User: The target is an acyl carrier protein from an unclassified Kitasatospora, possibly just one domain of it.

Target sequence: MSSHVHPDLAEILVTAFQVPTEEVRPTATLEELGLDSLAVIELADILAERLAVQVTEGELAAGSSLAAVSALLGDRTGAR

Starting nanobody, numbered sequentially along the chain: QVQLQESGGGLVQPGGSLRLSCAASGRTIIDYYMSWFRQAPGKEREFVAVALRGGRGTFYADSVQGRFTVSRDDAKNTVYLQMNSLKPEDTAVYYCAIAEHLSSRRSDPYWGQGTQVTVSS

Backbone model:
């Protein structure tokens, strides 16, 4: 069974980073979606603001898959 | 209309230090990314450091990590770049930027006029 992409992560990628919806797949990596280091920094900032989760740039490294990032978000949602 | 005024540039020997300032007017900086970029002669402008919106954090280019510190004073509407252990390859015009978005696809930064930093033996 395929992993799920976190709905908020998918929305942020499409709206803030202009990723085509059809490219937002669990196996895709941030690097494959065209996110450079500044985009990864901004992604971490948006996630912190919207979901109240703290993730580091290293945890969102360009080789991270959307499934891996979604798992991190699932583990940390609700943390205050 | 926002305006950015950089200061603090100059000539310094290798190993020396400088502190750059960027005073913003016309808009409060608290909700914006405040960045430093630099451009050496014949090269493209490159990222140096960013202070995240609301003081949530800082990030640095690999080439300056551990030597430069960006900070912001939202009450004074000013951002700073402390540059230590300066090297000749740090020679460039340093630009302050204010932007709502950081990624290049959506970024529409307002740039300061720049301040020259020269590191010469």
């Amino acid at each position: 069974m395929s992993s799920h992409v976190h709905p908020d992560l998918a929305e942020i990628l499409v709206t803030a980073f202009q990723v085509p919806t059809e490219e937002v797949r669990p196996t895709a990596t941030l690097e494959e979606l065209g996110l450079d280091s500044l985009a990864v920094i901004e992604l971490a900032d948006i996630l912190a603001e919207r979901l109240a989760v703290q993730v580091t740039e290293g945890e969102l490294a360009a080789g991270s898959s959307l499934a891996a990032v979604s798992a991190l978000l699932g583990d940390r949602t609700g943390a205050r | 209309q926002v305006q950015l005024q950089e200061s603090g540039g100059g000539l310094v020997q290798p190993g020396g230090s400088l502190r750059l300032s960027c005073a913003a007017s016309g808009r409060t900086i608290i909700d914006y990314y405040m960045s430093w970029f630099r451009q050496a002669p014949g090269k493209e402008r490159e990222f140096v450091a960013v202070a995240l919106r609301g003081g949530r954090g800082t990030f640095y280019a690999d080439s300056v990590q551990g030597r430069f510190t960006v900070s912001r004073d939202d009450a004074k509407n000013t951002v700073y770049l402390q540059m230590n252990s300066l090297k000749p390859e740090d020679t460039a015009v340093y630009y302050c930027a204010i932007a709502e978005h950081l990624s290049s696809r959506r970024s529409d930064p307002y740039w300061g006029q720049g301040t020259q930093v020269t590191v010469s033996s």

Reply: All structures and binding outcomes here are computed predictions, and none comes from an assay.

User: What does L102R do in the binder's CDR3?

Reply: It is predicted to impair binding. Leu102 packs against Leu38, Ile41 and Glu42 on a target helix, and its backbone hydrogen-bonds to Glu42. With arginine, the model cannot place the binder reliably. A long, charged side chain probably suits this largely hydrophobic spot poorly, even with a glutamate nearby. The starting design remains the baseline.

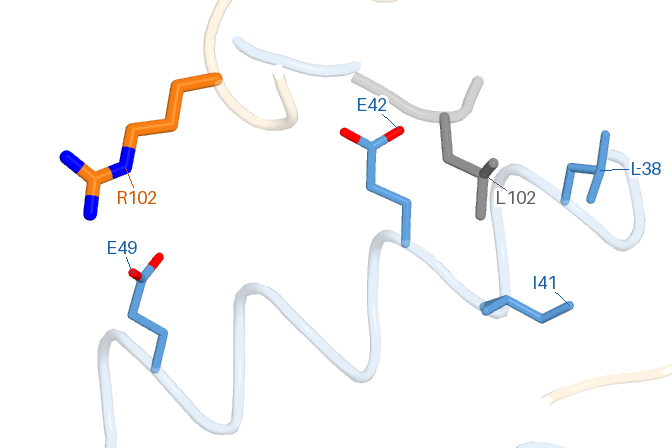
L102R laid onto the baseline pose near target Leu38, Ile41, Glu42 and Glu49, with the old side chain gray, the new one orange and target residues blue. The close-ups each come from a single predicted structure, whose polar contacts are dashed; the text follows the consensus of the predictions, so the two can differ.

User: How about H101Y, next door?

Reply: Predicted binding is essentially unchanged. Histidine and tyrosine both only graze target Glu42, so the larger ring adds little. Elsewhere, binder Leu52, Ser103 and Arg106 lose packing on target Asp45, Phe17 and Ala16, respectively, at no evident cost. The baseline keeps His101.

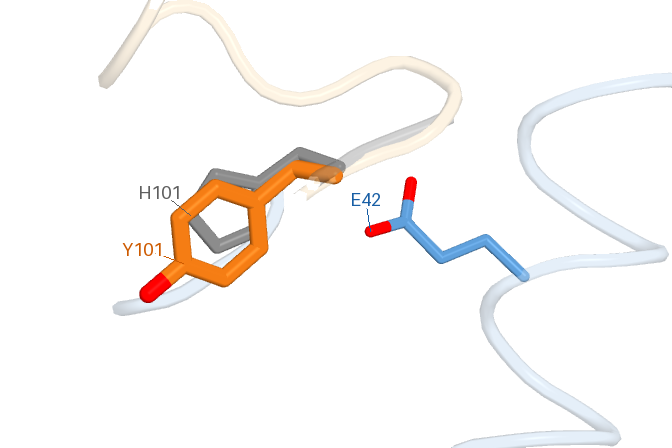
H101Y beside target Glu42.

User: And R106L, further along CDR3?

Reply: This replacement is a predicted gain. Arg106 rests against target Ala16, whereas leucine packs on Phe17 and the adjoining loop residue Gln18. A compact hydrophobic side chain plausibly fits the aromatic ring better than a flexible, charged one. This mutant becomes the baseline.

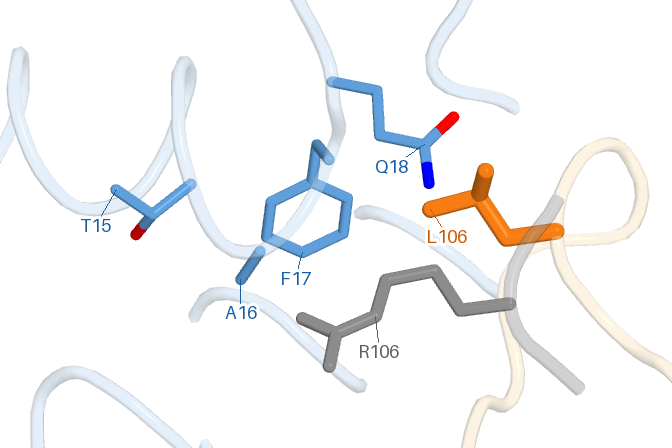
R106L with target Thr15, Ala16, Phe17 and Gln18.

User: What happens with E100K/S103Y/R105T, all in CDR3?

Reply: Predicted binding is reduced. Tyr103 keeps the serine's contacts with target Phe17, Ala39 and Glu42, adds packing on Ala16 and Glu42, and hydrogen-bonds to the Ala16 backbone. Binder Phe47 also reaches target Ile41. However, Thr105 loses the arginine's hydrogen bond to the Phe17 backbone, binder Ser104 loses its bond to target Asp36, and binder Leu106 leaves Phe17 and Gln18. Position 100 only brushes Glu42 either way. The losses along the loop may outweigh the additions, though no single replacement can be blamed. None is kept.

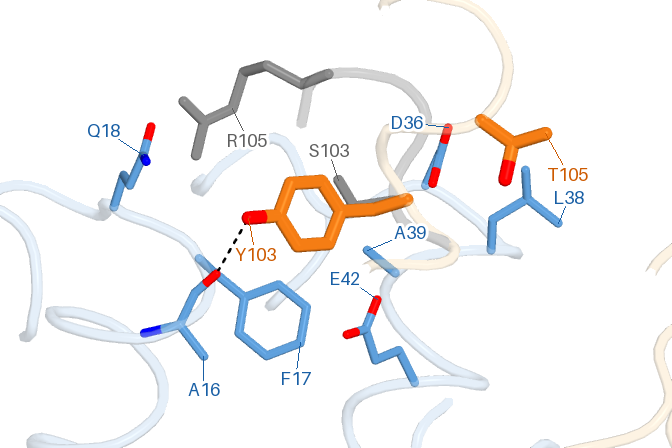
S103Y and R105T with target Ala16, Phe17, Gln18, Asp36, Leu38, Ala39 and Glu42.

User: What about F59G/H101P/L106I?

Reply: The result is a large predicted loss, with no dependable binding pose. In the baseline, Phe59 in CDR2 packs on target Ile41 and Glu57, His101 packs on and hydrogen-bonds to Glu42, and Leu106 lies against Phe17 and Gln18. Glycine removes a ring, proline restricts the backbone, and isoleucine branches closer to the main chain. Any of these could contribute, and the baseline stands.

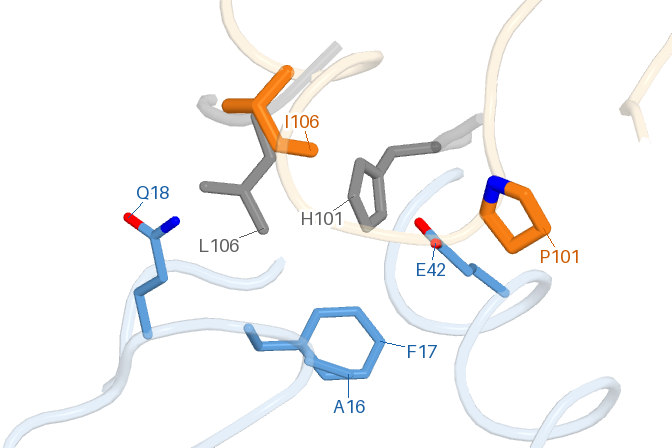
L106I and H101P laid onto the baseline pose near target Ala16, Phe17, Gln18 and Glu42.

User: How does Y33D/R53V/R56M fare, across CDR1 and CDR2?

Reply: It is predicted to impair binding severely. All three original residues meet target Asp45: Tyr33 hydrogen-bonds to it and packs on it and Glu42, while Arg53 and Arg56 form salt bridges with it. Arg53 also pairs with target Glu49, on which Arg56 packs. The mutant has no convincing pose, probably because it removes two positive charges and adds a negative one opposite an acidic helix face. It is dropped.

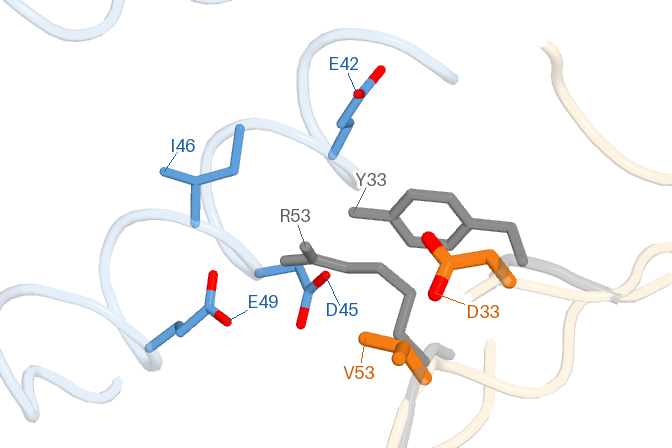
Y33D and R53V laid onto the baseline pose near target Glu42, Asp45, Ile46 and Glu49.

User: What does L102G do?

Reply: Predicted binding falls sharply, and the binder's placement becomes uncertain. Glycine has no side chain to cover target Leu38 and Ile41, and it may loosen the backbone that bonds to Glu42. Together with the arginine result, this suggests the site needs hydrophobic bulk. Leu102 stays.

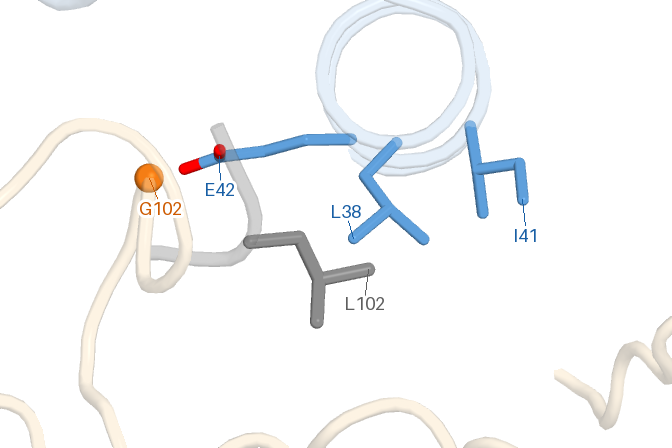
L102G laid onto the baseline pose near target Leu38, Ile41 and Glu42.

User: And Y33T on its own?

Reply: That brings a large predicted loss, and no reliable pose emerges. Threonine retains a hydroxyl, but it is probably too short to reproduce the tyrosine's hydrogen bond to target Asp45 or its ring packing on Glu42 and Asp45. The baseline keeps Tyr33.

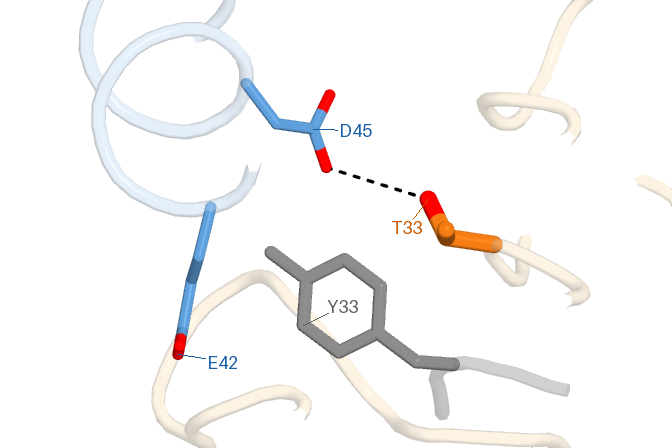
Y33T with target Glu42 and Asp45.

User: What comes of L52F/R53K/L102K?

Reply: Predicted binding is greatly reduced. The binder shifts on the target, and Lys53 holds neither of the arginine's salt bridges to Asp45 and Glu49. Lys102 merely skims Glu42, giving up the leucine's packing and backbone hydrogen bond. Phe52 keeps contact with target Asp45 and adds Ile41, which binder Tyr33 and Phe47 also reach, while binder Phe59 meets target Ala44. But binder Phe47, Arg56 and Ser103 lose their packing on target Leu38, Glu49 and Phe17, respectively. The new contacts apparently cannot compensate, although the three effects are inseparable. The baseline is retained.

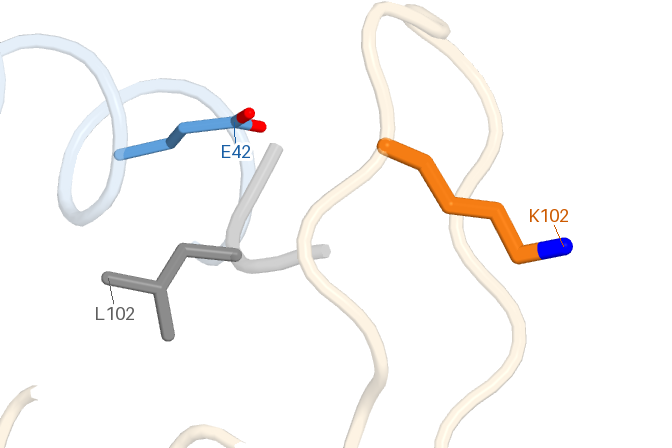
L102K near target Glu42, with the old binder laid onto the new pose.

User: How about S104K in CDR3?

Reply: Predicted binding stays about the same. Ser104 hydrogen-bonds to Asp36 in a target loop, whereas lysine makes only glancing contact and forms no salt bridge despite its opposite charge. Binder Phe47 gains packing on target Ile41. The serine's side-chain bond seems dispensable here, but the replacement offers no advantage and is not kept.

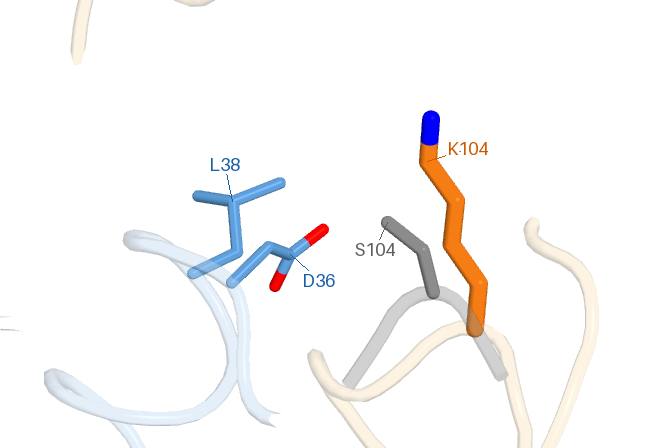
S104K with target Asp36 and Leu38.

User: And S103D?

Reply: It is predicted to improve binding. Like the serine, Asp103 packs on target Phe17 and Ala39 and hydrogen-bonds through its backbone to Glu42. Binder Phe47 gains contact with target Ile41, while binder Leu106 loses contact with Phe17. These contacts do not explain the gain, which is surprising for an added negative charge on this acidic surface. The mutant is the new baseline, carrying S103D/R106L.

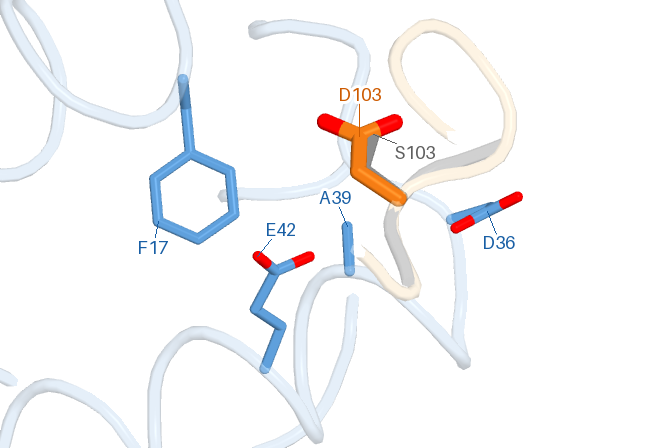
S103D with target Phe17, Asp36, Ala39 and Glu42.

User: What does I29F/L52K/G54R do?

Reply: Predicted binding is improved. In CDR2, Lys52 preserves the leucine's packing on target Asp45 and adds a salt bridge to Glu57. Positions 29 and 54 make no lasting target contact before or after. Binder Arg56 gains packing on Asp45 and binder Leu106 returns to target Phe17, while binder Leu102 stops packing on Glu42. The new salt bridge is a plausible cause, and extra positive charge may help generally, but no mutant separates the three replacements. All of them join the baseline.

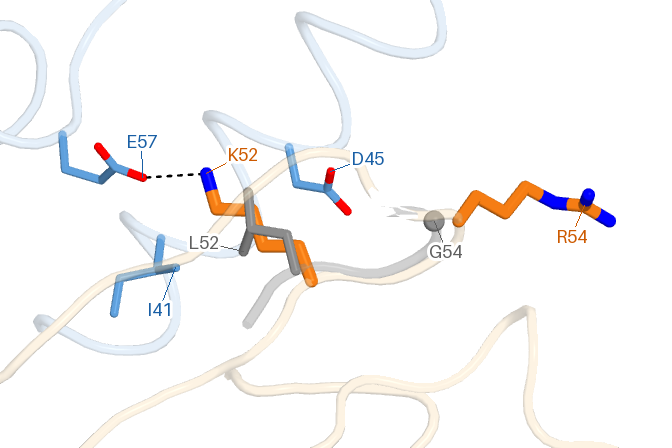
L52K and G54R with target Ile41, Asp45 and Glu57.

User: What is the effect of Y33T on this baseline?

Reply: It is predicted to impair binding greatly, as before. Without the tyrosine's packing on target Glu42 and Asp45 and its hydrogen bond to Asp45, the model finds no trustworthy pose. The replacements adopted since then evidently cannot make up for it, so Tyr33 remains.

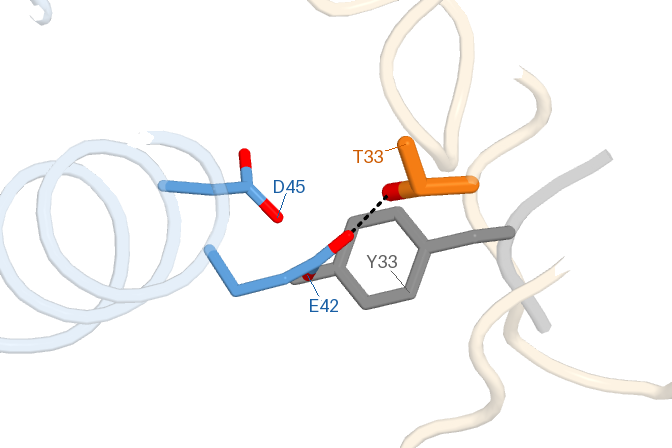
Y33T beside target Glu42 and Asp45.

User: How does F59Y fare?

Reply: There is no appreciable change in predicted binding. Both rings pack on target Ile41 and Glu57, and the added hydroxyl finds no hydrogen-bond partner on the target. The shared aromatic ring appears to do the work. The baseline keeps Phe59.

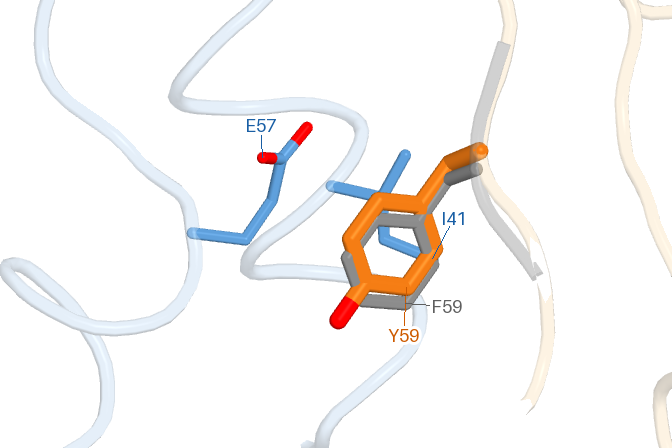
F59Y with target Ile41 and Glu57.

User: What about R53D?

Reply: The predicted loss is large, and the binder has no well-defined placement. Arg53 forms salt bridges with target Asp45 and Glu49, one helical turn apart. Aspartate can make neither bridge and would likely repel both residues. As a lone replacement, it points directly to the value of this arginine, which stays.

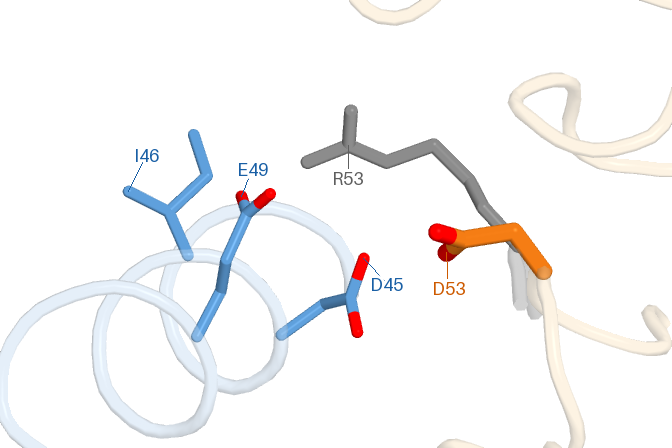
R53D laid onto the baseline pose near target Asp45, Ile46 and Glu49.

User: And Y33G/V50T/S104I?

Reply: Predicted binding is much reduced, with no credible pose. Glycine removes the Tyr33 ring from target Glu42 and Asp45. Binder Val50 only lightly touches target Ile41, while binder Ser104 bonds to target Asp36 through both backbone and side chain, and isoleucine lacks the hydroxyl for the latter bond. Given the Y33T results, losing the tyrosine could be enough, so this says little about the other two replacements. The baseline is unchanged.

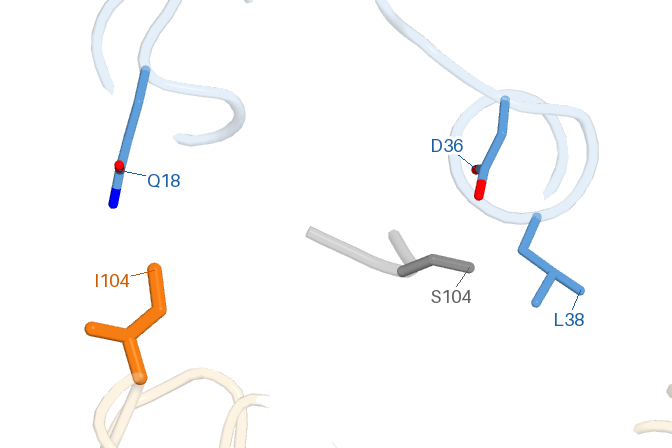
S104I laid onto the baseline pose near target Gln18, Asp36 and Leu38.

User: What does L102R do in the current baseline?

Reply: Here it is a large predicted loss. Leu102 packs on target Leu38 and Ile41 and keeps its backbone bond to Glu42, while the arginine mutant again lacks a reliable pose. Putting a charge against those two hydrophobic side chains is the likely problem. Leucine is retained.

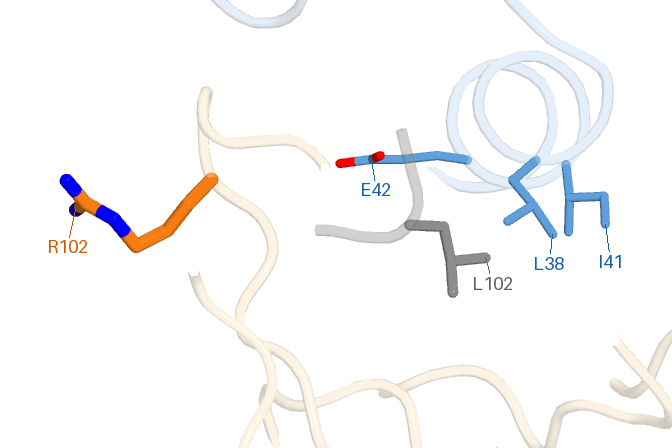
L102R laid onto the baseline pose near target Leu38, Ile41 and Glu42.

User: How about Y33E?

Reply: This replacement is predicted to impair binding substantially. Glu33 gives up the tyrosine's packing and hydrogen bond and sets a negative charge close to target Asp45. Binder Lys52 gains a salt bridge to Asp45, but binder Arg53 loses its own and Arg56 stops packing there. Binder Phe47 also leaves target Ile41. Repulsion probably compounds the loss of the ring, and the mutant is not kept.

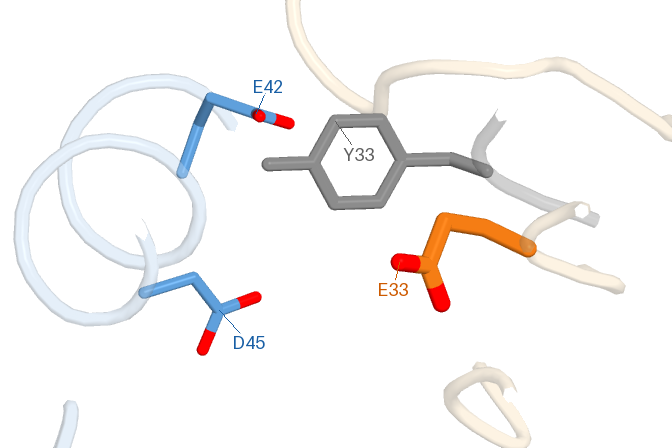
Y33E with target Glu42 and Asp45.

User: Which design is best overall, and what does this target want from a binder?

Reply: The best carries I29F/L52K/G54R/S103D/R106L. Its predicted binding is far better than the starting design's, and its interface is modelled with confidence.

Final sequence: QVQLQESGGGLVQPGGSLRLSCAASGRTFIDYYMSWFRQAPGKEREFVAVAKRRGRGTFYADSVQGRFTVSRDDAKNTVYLQMNSLKPEDTAVYYCAIAEHLDSRLSDPYWGQGTQVTVSS

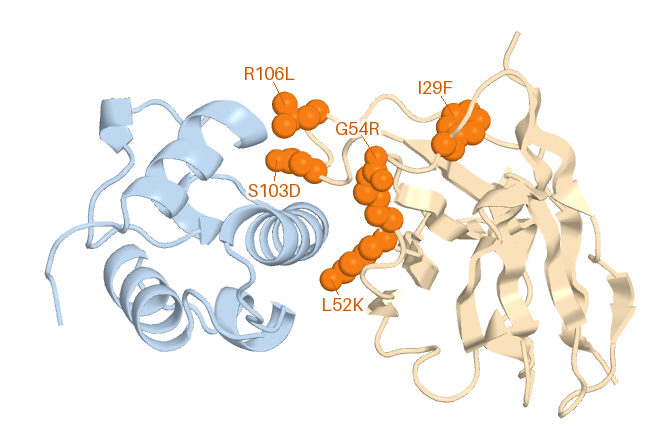
The whole final complex, with the target pale blue, the binder pale orange and side chains that differ from the start as orange spheres.

The predictions favor a binder that meets the target's acidic residues with long, positive side chains in CDR2. Arg53 and Arg56 both pair with target Asp45 and Glu49, and Lys52 reaches Glu57, though only Arg53 is tested alone. Beside them, binder position 33 favors tyrosine, whose ring packs on Glu42 and Asp45 while its hydroxyl bonds to Asp45.

The hydrophobic patch at target Leu38 and Ile41 favors leucine at binder position 102, supported by framework Phe37 and Phe47 and by phenylalanine or tyrosine at 59. Against target Phe17 and Gln18, leucine is preferred to arginine at binder position 106. The rest of CDR3 supplies hydrogen bonds to target Glu42, Asp36 and the Phe17 backbone, with some tolerance at binder positions 101 and 104. Aspartate is favored over serine at 103 despite lying near target Asp36, so charge alone is an incomplete guide.

The predictions argue against small or acidic residues at binder position 33, a negative charge at 53, and glycine or a positive charge at 102.